# Mutating a minibinder against an archaeal HIT family protein

Target sequence: MQDCIFCRIVKGEIPCHMVYEDRYIIAFLDINPMTEGHTLVVSKEHIESFSDTSSYIATNIAESSVKIAGALKKALKPEGFNYFINEGKVAGQLVMHLHMHVVPRYGDDDVKFEAGSKVELDEEEMKAIAERISKEI

Starting binder sequence: GREERQKAALAAGVARLREDKLFRKLKKEHPKEYDEIMKAAEEFVSGPGVSSESINAFAFALFDKYPGKNPLISFAILKILYKLLEVNARTQ

Predicted starting complex, target first:
């Protein structure tokens, strides 16, 4: 087996604070949580990137995250949530195994997402980009 | 240069783990393992050529050395892994 920390957690070789498990995913607390209840929704299959997964696994991650957010509402009473997947090193992916972050938000938390400089594109550029993308779908 | 800044950042990251609540508890409850793990991490970050691959290999060697299911030790190794990966990514 390739050396992957999340694969070892999936196999039970490394402990976790599990909150949910089914056939396709395991969900457990992030050990370096941004907020109380910060949960990782992890594919059991070793897949590195969200853009490379099957629609079925992507659907199961989404359905599981809704279920987990519901449980977090009842248990911890957050005021909101952030959901995100980091894909690739440039986007902040540190463990190369597909996982979604479910981050409960509280009015007094200090979590910040820093936006970069805005990209300026004119109408012609926007139209051309939209056409290029839609052509590949 | 860049290598010196990376080594300093990695060493600072390891040093900050000493103040982490989990590491304070590990030191209190398992002082021998704490000393061994922290010494190993400090030696690793002092060595040449730290990369994502070598960081993962280092963490897996620690997991293999402490194979019992002691959650405190396992979670400490996980925190070391995540700290090193985070710092490595920022200093590339």
């Amino acid at each position: 087996m390739q050396d992957c920390i999340f694969c070892r957690i999936v196999k039970g070789e490394i402990p976790c604070h599990m909150v949910y498990e089914d056939r396709y995913i395991i969900a457990f607390l992030d050990i370096n949580p941004m907020t109380e209840g910060h949960t990782l929704v992890v594919s059991k299959e070793h897949i590195e990137s969200f853009s490379d997964t099957s629609s079925y696994i992507a659907t199961n991650i989404a359905e599981s995250s809704v279920k987990i957010a519901g449980a977090l509402k009842k248990a911890l009473k957050p005021e909101g949530f952030n959901y995100f997947i980091n894909e690739g090193k440039v986007a902040g992916q540190l463990v190369m195994h597909l996982h979604m972050h479910v981050v409960p938000r509280y009015g007094d938390d200090d979590v910040k997402f820093e936006a970069g400089s805005k990209v300026e594109l004119d109408e012609e550029e926007m139209k051309a980009i939209a056409e290029r993308i839609s052509k590949e779908i | 240069g860049r290598e010196e800044r990376q080594k300093a950042a990695l060493a600072a990251g390891v040093a900050r783990l000493r103040e982490d609540k989990l590491f304070r508890k590990l030191k209190k409850e398992h002082p021998k393992e704490y000393d061994e793990i922290m010494k190993a991490a400090e030696e690793f970050v002092s060595g040449p050529g730290v990369s994502s691959e070598s960081i993962n290999a280092f963490a897996f060697a620690l997991f293999d050395k402490y194979p019992g299911k002691n959650p405190l030790i396992s979670f400490a190794i996980l925190k070391i892994l995540y700290k090193l990966l985070e710092v490595n990514a920022r200093t590339q």

All structures and outcomes here were predicted computationally, and none was checked by experiment.

## Round 1: Phe75→Leu, Lys79→Met, Tyr82→Phe

On binder helix 5, Phe75 lay against target Pro15, Cys16, His17 and Ile31. Lys79 hydrogen-bonded to the target's Ile31 backbone and Asn32, and Tyr82 touched Ile31. The call was that predicted binding fell sharply, so the starting design remained the template.

Phe82 added target Ile5, Phe6 and Val95, but Leu75 lost Cys16 and His17, and Met79 made neither hydrogen bond. Those losses probably outweighed the extra packing.

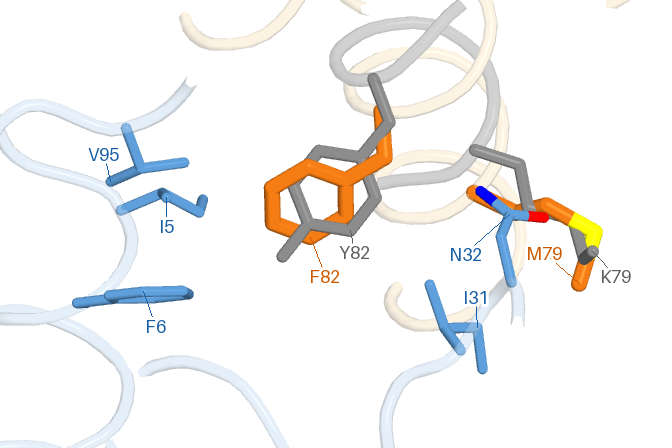
Tyr82→Phe and Lys79→Met, with old side chains gray, new ones orange, and target Ile5, Phe6, Ile31, Asn32 and Val95 blue. Each close-up shows one of several predicted models, with close polar atoms joined by dashes; the text goes by what most predictions agree on, which may be fewer bonds.

## Round 2: Phe60→Glu, Asp64→Ala, Leu81→Glu

On binder helix 4, Phe60 covered target Asp3, Cys4, Ile5 and Arg8, while Asp64 formed a salt bridge with Arg8. Leu81, on helix 5, touched target Ile5. This combination tended to worsen modelled binding greatly and was dropped.

The binder could not be placed reliably. Losing the bridge while putting carboxylates near acidic Asp3 and hydrophobic Ile5 was a plausible cause.

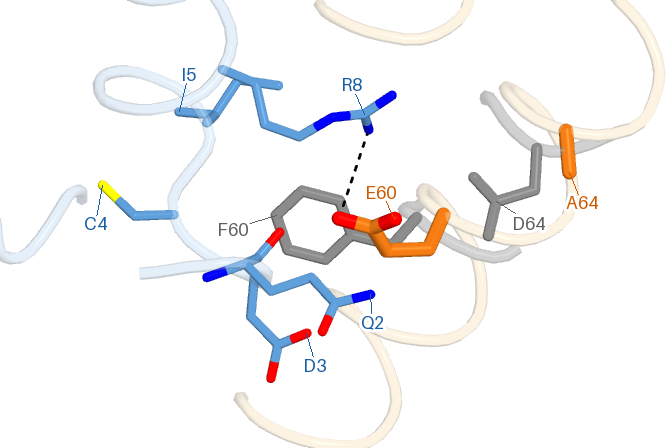
Phe60→Glu and Asp64→Ala with target Asp3, Cys4, Ile5 and Arg8.

## Round 3: Phe60→Asn

Here only the binder's ring over target Asp3, Cys4, Ile5 and Arg8 was replaced. With asparagine present, predicted binding appeared enhanced, and this became the template.

Asn60 hydrogen-bonded to the target's Asp3 backbone and Arg8, although binder Leu78 lost target Ile5. A small neutral amide likely suited this polar edge better than a ring unable to make those bonds.

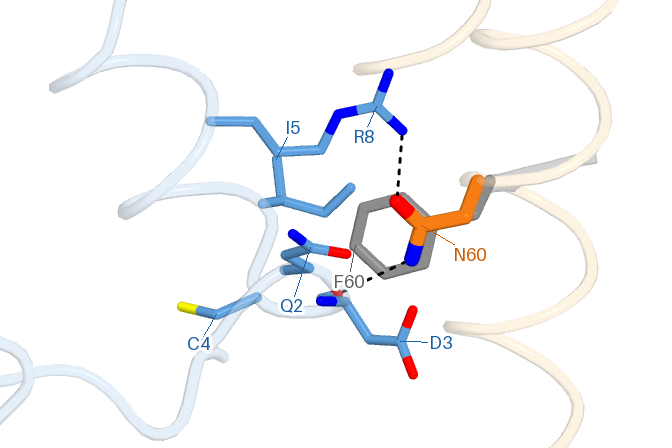
Phe60→Asn with target Asp3, Cys4, Ile5 and Arg8.

## Round 4: Lys7→Ala

Lys7, on binder helix 1, had no lasting target contact. With alanine there, the binder was expected to bind about equally well, and the template stood. Ala7 also stayed off the target, presumably leaving little to change.

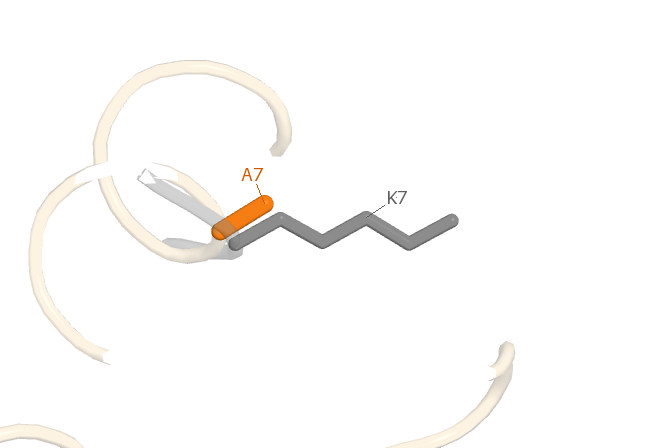
Lys7→Ala, with no target residue near enough to draw.

## Round 5: Leu22→Val

Leu22, on binder helix 2, only grazed target Ile31. The mutation seemed binding-neutral in the prediction and was not kept. Val22 made no persistent contact, suggesting that the original one mattered little.

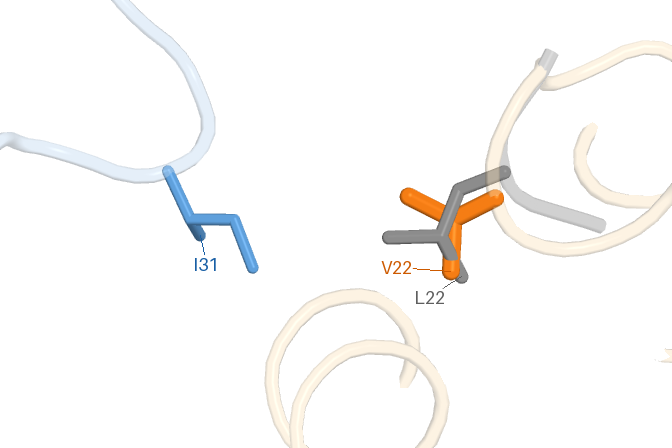
Leu22→Val with target Ile31.

## Round 6: Lys7→Arg, Asn60→Gln, Phe75→Leu

Binder Lys7 lay outside the interface, Asn60 bonded to target Asp3 and Arg8, and Phe75 covered target Pro15 through His17 and Ile31. Against the template, predicted binding came out far worse, and nothing was kept.

Arg7 stayed clear and Gln60 preserved both bonds. Leu75 held only Ile31, and binder Lys79 lost its backbone bond. Although binder Pro71 picked up target Pro15, the missing ring was the likeliest culprit.

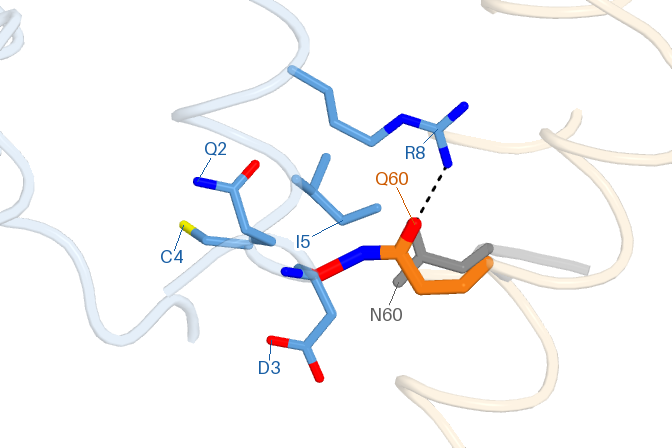
Asn60→Gln with target Asp3, Ile5 and Arg8.

## Round 7: Leu78→Met, Leu85→Met, Glu86→Ser

On binder helix 5, Leu78 touched target Ile14, while Leu85 rested on target Leu94 and Glu86 skimmed it. The computed verdict was that binding went down, so the template stayed.

Met78 traded Ile14 for target Ile5 and Ile31, Met85 and Ser86 kept their predecessors' contacts, and binder Tyr82 gained target Asn32. These contacts did not clearly explain the decline.

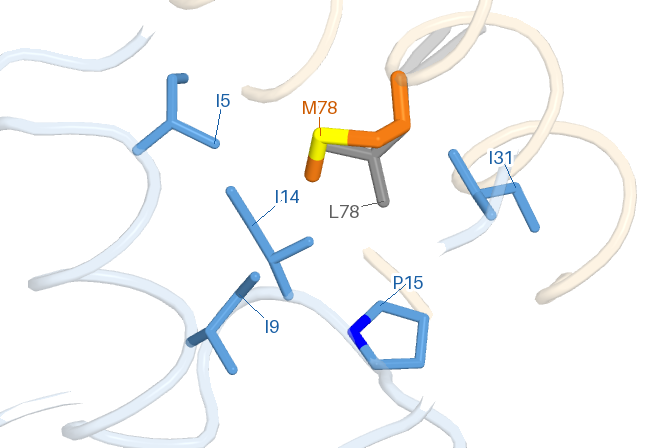
Leu78→Met with target Ile5, Ile14 and Ile31.

## Round 8: Phe63→Leu, Leu78→Ile, Glu86→Gln

Phe63, on binder helix 4, contacted target Ile5 and Ile14. Binder Leu78 shared Ile14, and Glu86 brushed target Leu94. The trio tended to leave predicted binding alone and was not adopted.

Leu63 kept only Ile14, Ile78 and Gln86 made glancing contacts, and binder Pro71 settled against target Pro15. This patch apparently tolerated some hydrophobic reshuffling.

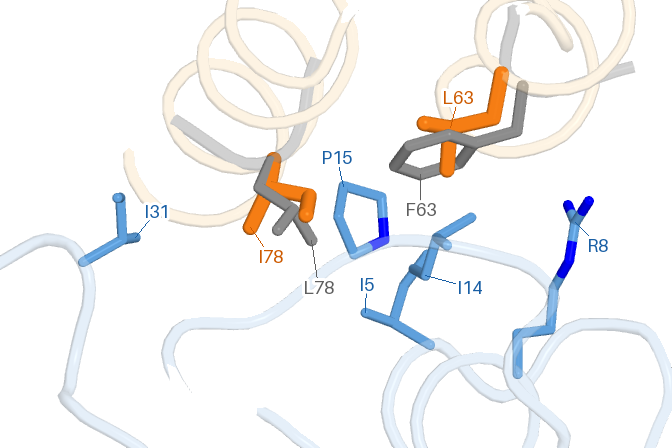
Phe63→Leu and Leu78→Ile with target Ile5, Ile14, Pro15 and Ile31.

## Round 9: Ser52→Asp, Pro71→Lys, Ala89→Asn

Binder Ser52 (helix 4), Pro71 and Ala89 (both helix 5) scarcely reached target Lys89, Pro15 and Leu94, respectively. With these mutations, modelled binding appeared stronger, and all three entered the template.

Asp52 formed a salt bridge with target Lys89, while Asn89 hydrogen-bonded to that lysine's backbone and leaned on it and Leu94. Lys71 lay against Pro15. Firming up marginal contacts probably helped, though no mutation could be credited individually.

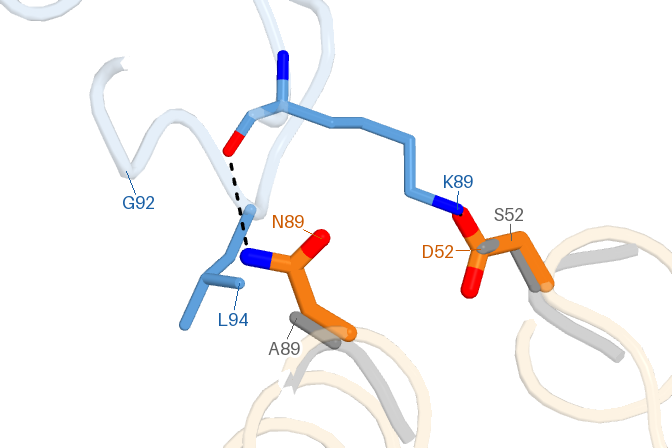
Ala89→Asn and Ser52→Asp with target Lys89, Gly92 and Leu94.

## Round 10: Phe63→Arg, Asp64→Trp, Leu81→Ile

Binder Phe63 touched target Ile5 and Ile14, Asp64 paired with target Arg8, and Leu81 met Ile5. Once mutated, the binder was predicted to bind far worse and was discarded.

Trp64 lost the salt bridge, Arg63 put positive charge beside Arg8, and Ile81 hardly reached Ile5. Binder Asn60 also lost its Arg8 bond. Exchanging attraction for repulsion likely contributed.

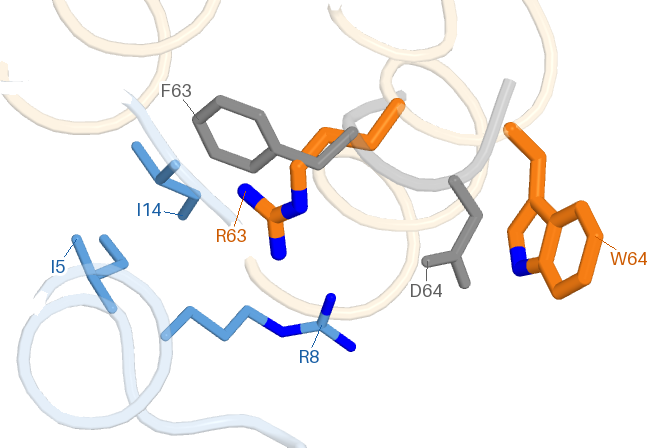
Phe63→Arg and Asp64→Trp with target Ile5, Arg8 and Ile14.

## Round 11: Ser74→Val

Ser74, on binder helix 5, sat against target Pro15. Valine seemed to hurt predicted binding, so serine stayed. Val74 still touched Pro15, but binder Leu78 lost target Ile14, hinting that the branched side chain crowded a tight spot.

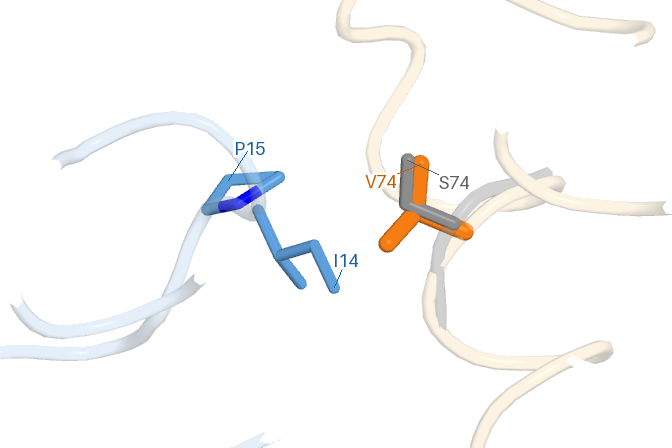
Ser74→Val with target Ile14 and Pro15.

## Round 12: Ala11→Lys

Ala11, on binder helix 1, made no consistent target contact. Compared with the template, computed binding was roughly equivalent, and alanine stayed. Lys11 found no target partner either, which probably explained the indifference.

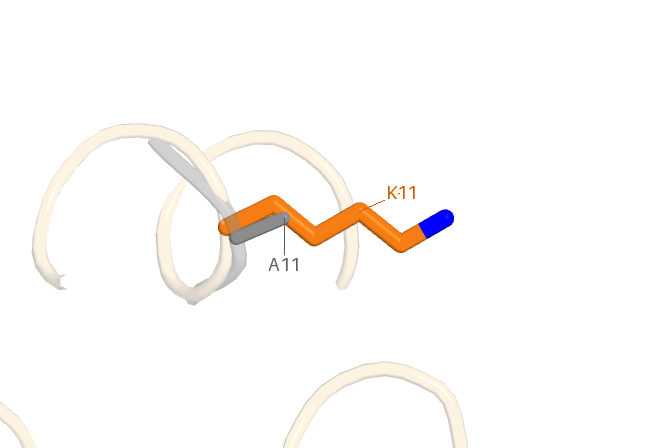
Ala11→Lys, with no target residue close enough to show.

## Round 13: Asn89→Trp

Binder Asn89 bonded to the target's Lys89 backbone and touched Lys89 and Leu94. The call for predicted binding was flat, so asparagine stayed. Trp89 retained those interactions and added target Gly92, suggesting that bulk fitted here but offered little.

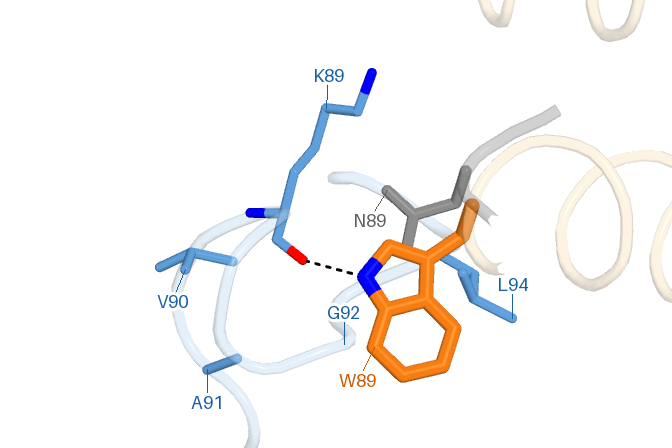
Asn89→Trp with target Lys89, Gly92 and Leu94.

## Round 14: Phe63→Ile, Phe75→Leu, Leu85→Gln

Binder Phe63 met target Ile5 and Ile14, Phe75 spanned the target's Pro15 loop and Ile31, and Leu85 met target Leu94. Together, the mutations weakened modelled binding severely and were dropped.

Ile63 kept only Ile14, Leu75 kept only Ile31, and Gln85 still touched Leu94. Binder Lys79 and Asn89 lost their bonds to the target backbone. Leucine again looked too small to cover the loop, though the other mutations may have contributed.

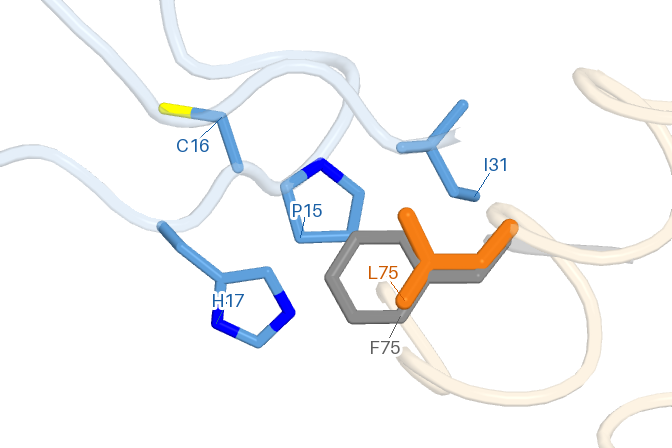
Phe75→Leu with target Pro15, Cys16, His17 and Ile31.

## Round 15: Asp52→Gln, Asp64→Ala, Leu85→Lys

Binder Asp52 and Asp64 paired with target Lys89 and Arg8, respectively, and Leu85 contacted target Leu94. With these changes, predicted binding appeared greatly diminished, and the template stood.

Both salt bridges vanished. Lys85 gained a hydrogen bond to the Leu94 backbone, which apparently could not compensate.

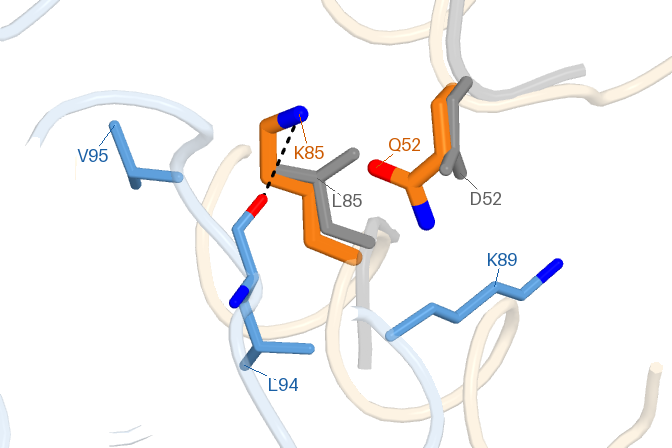
Leu85→Lys and Asp52→Gln with target Lys89, Leu94 and Val95.

## Round 16: Lys79→Leu, Leu85→Tyr, Asn89→Tyr

Binder Lys79 bonded to target Ile31 and Asn32, Leu85 touched target Leu94, and Asn89 bonded to target Lys89. With all three replaced, the binder was expected to bind worse and was set aside.

Each new residue still touched those partners, but Leu79 and Tyr89 made no hydrogen bonds to them. That loss may have outweighed a new bond from binder Asn56 to the target's Asp3 backbone.

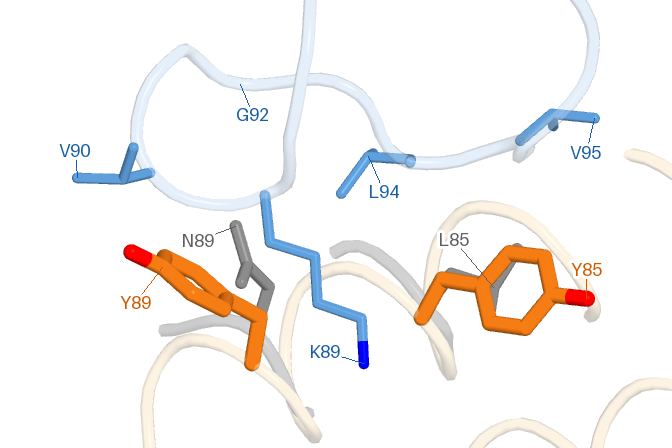
Asn89→Tyr and Leu85→Tyr with target Lys89, Gly92 and Leu94.

## Round 17: Asp52→Gln, Lys71→Ser, Leu81→Tyr

Binder Asp52, Lys71 and Leu81 engaged target Lys89, Pro15 and Ile5, respectively. The set seemed to hurt predicted binding badly and was rejected.

No trustworthy binding arrangement emerged, so a lost salt bridge and crowding by tyrosine were only possible explanations.

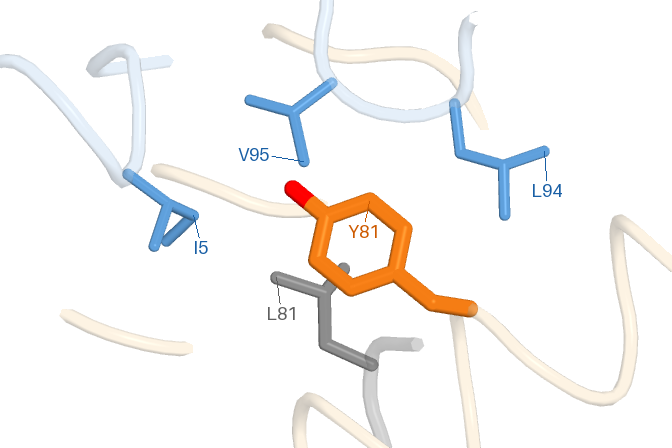
Leu81→Tyr, overlaid on the template's pose, with target Ile5, Leu94 and Val95.

## Round 18: Ser74→Ile

Binder Ser74 still rested on target Pro15. Relative to the template, predicted binding with isoleucine was far worse, and serine stayed.

Ile74 kept Pro15 while binder Leu78 lost target Ile14, just as with valine. The contacts did not explain the larger penalty, but greater bulk plausibly did.

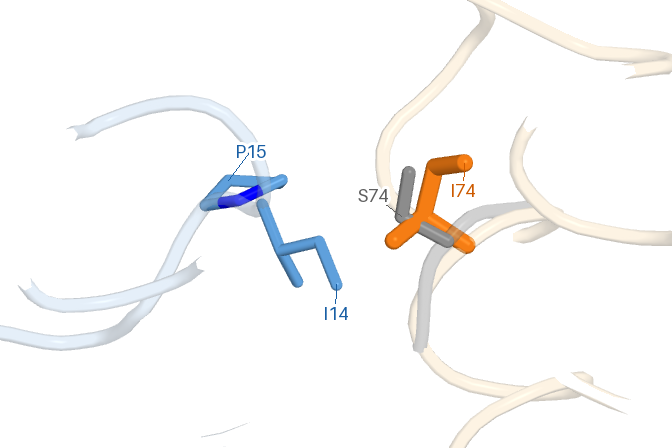
Ser74→Ile with target Ile14 and Pro15.

## The final design and what the target wanted

The best design came from round 9 and carried Ser52→Asp, Phe60→Asn, Pro71→Lys and Ala89→Asn. It was predicted to bind far better than the start, with a confidently modelled interface.

Final sequence: GREERQKAALAAGVARLREDKLFRKLKKEHPKEYDEIMKAAEEFVSGPGVSDESINAFANALFDKYPGKNKLISFAILKILYKLLEVNNRTQ

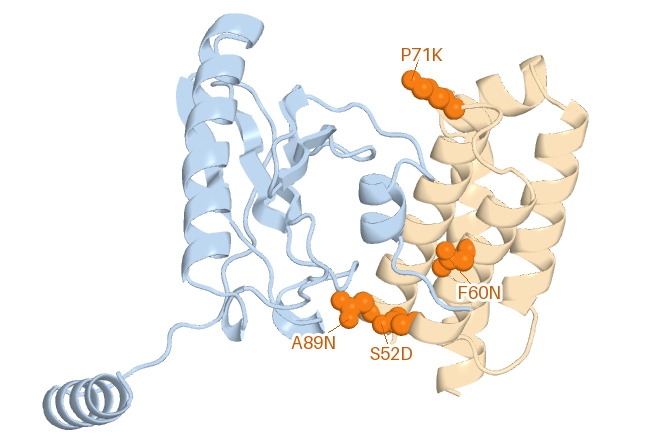
The final complex, with the target pale blue, the binder pale orange and the mutated side chains as orange spheres.

The predictions favored a hydrophobic centre with polar anchors around it, all on binder helices 4 and 5. Phe75 covered the target's Pro15 to His17 loop and shared Ile31 with binder Tyr82. Nonpolar side chains at binder positions 63, 78, 81 and 85 met target Ile5, Ile14 and Leu94. Beside target Pro15, position 74 did best as a small serine, and Lys71 added packing.

Among the anchors, the predictions favored a neutral amide at 60, the only gain traced to a single mutation. They also favored acids at 52 and 64 facing target Lys89 and Arg8, and donors at 79 and 89 able to reach the target backbone.

The clearest thing to avoid was branched bulk at 74. Designs that put like charges beside target Asp3 or Arg8, or replaced binder Asp52, Asp64, Phe75, Lys79, Leu81 or Leu85, also lost predicted binding, though always with other mutations present. The single mutations at 7, 11 and 22 made little difference.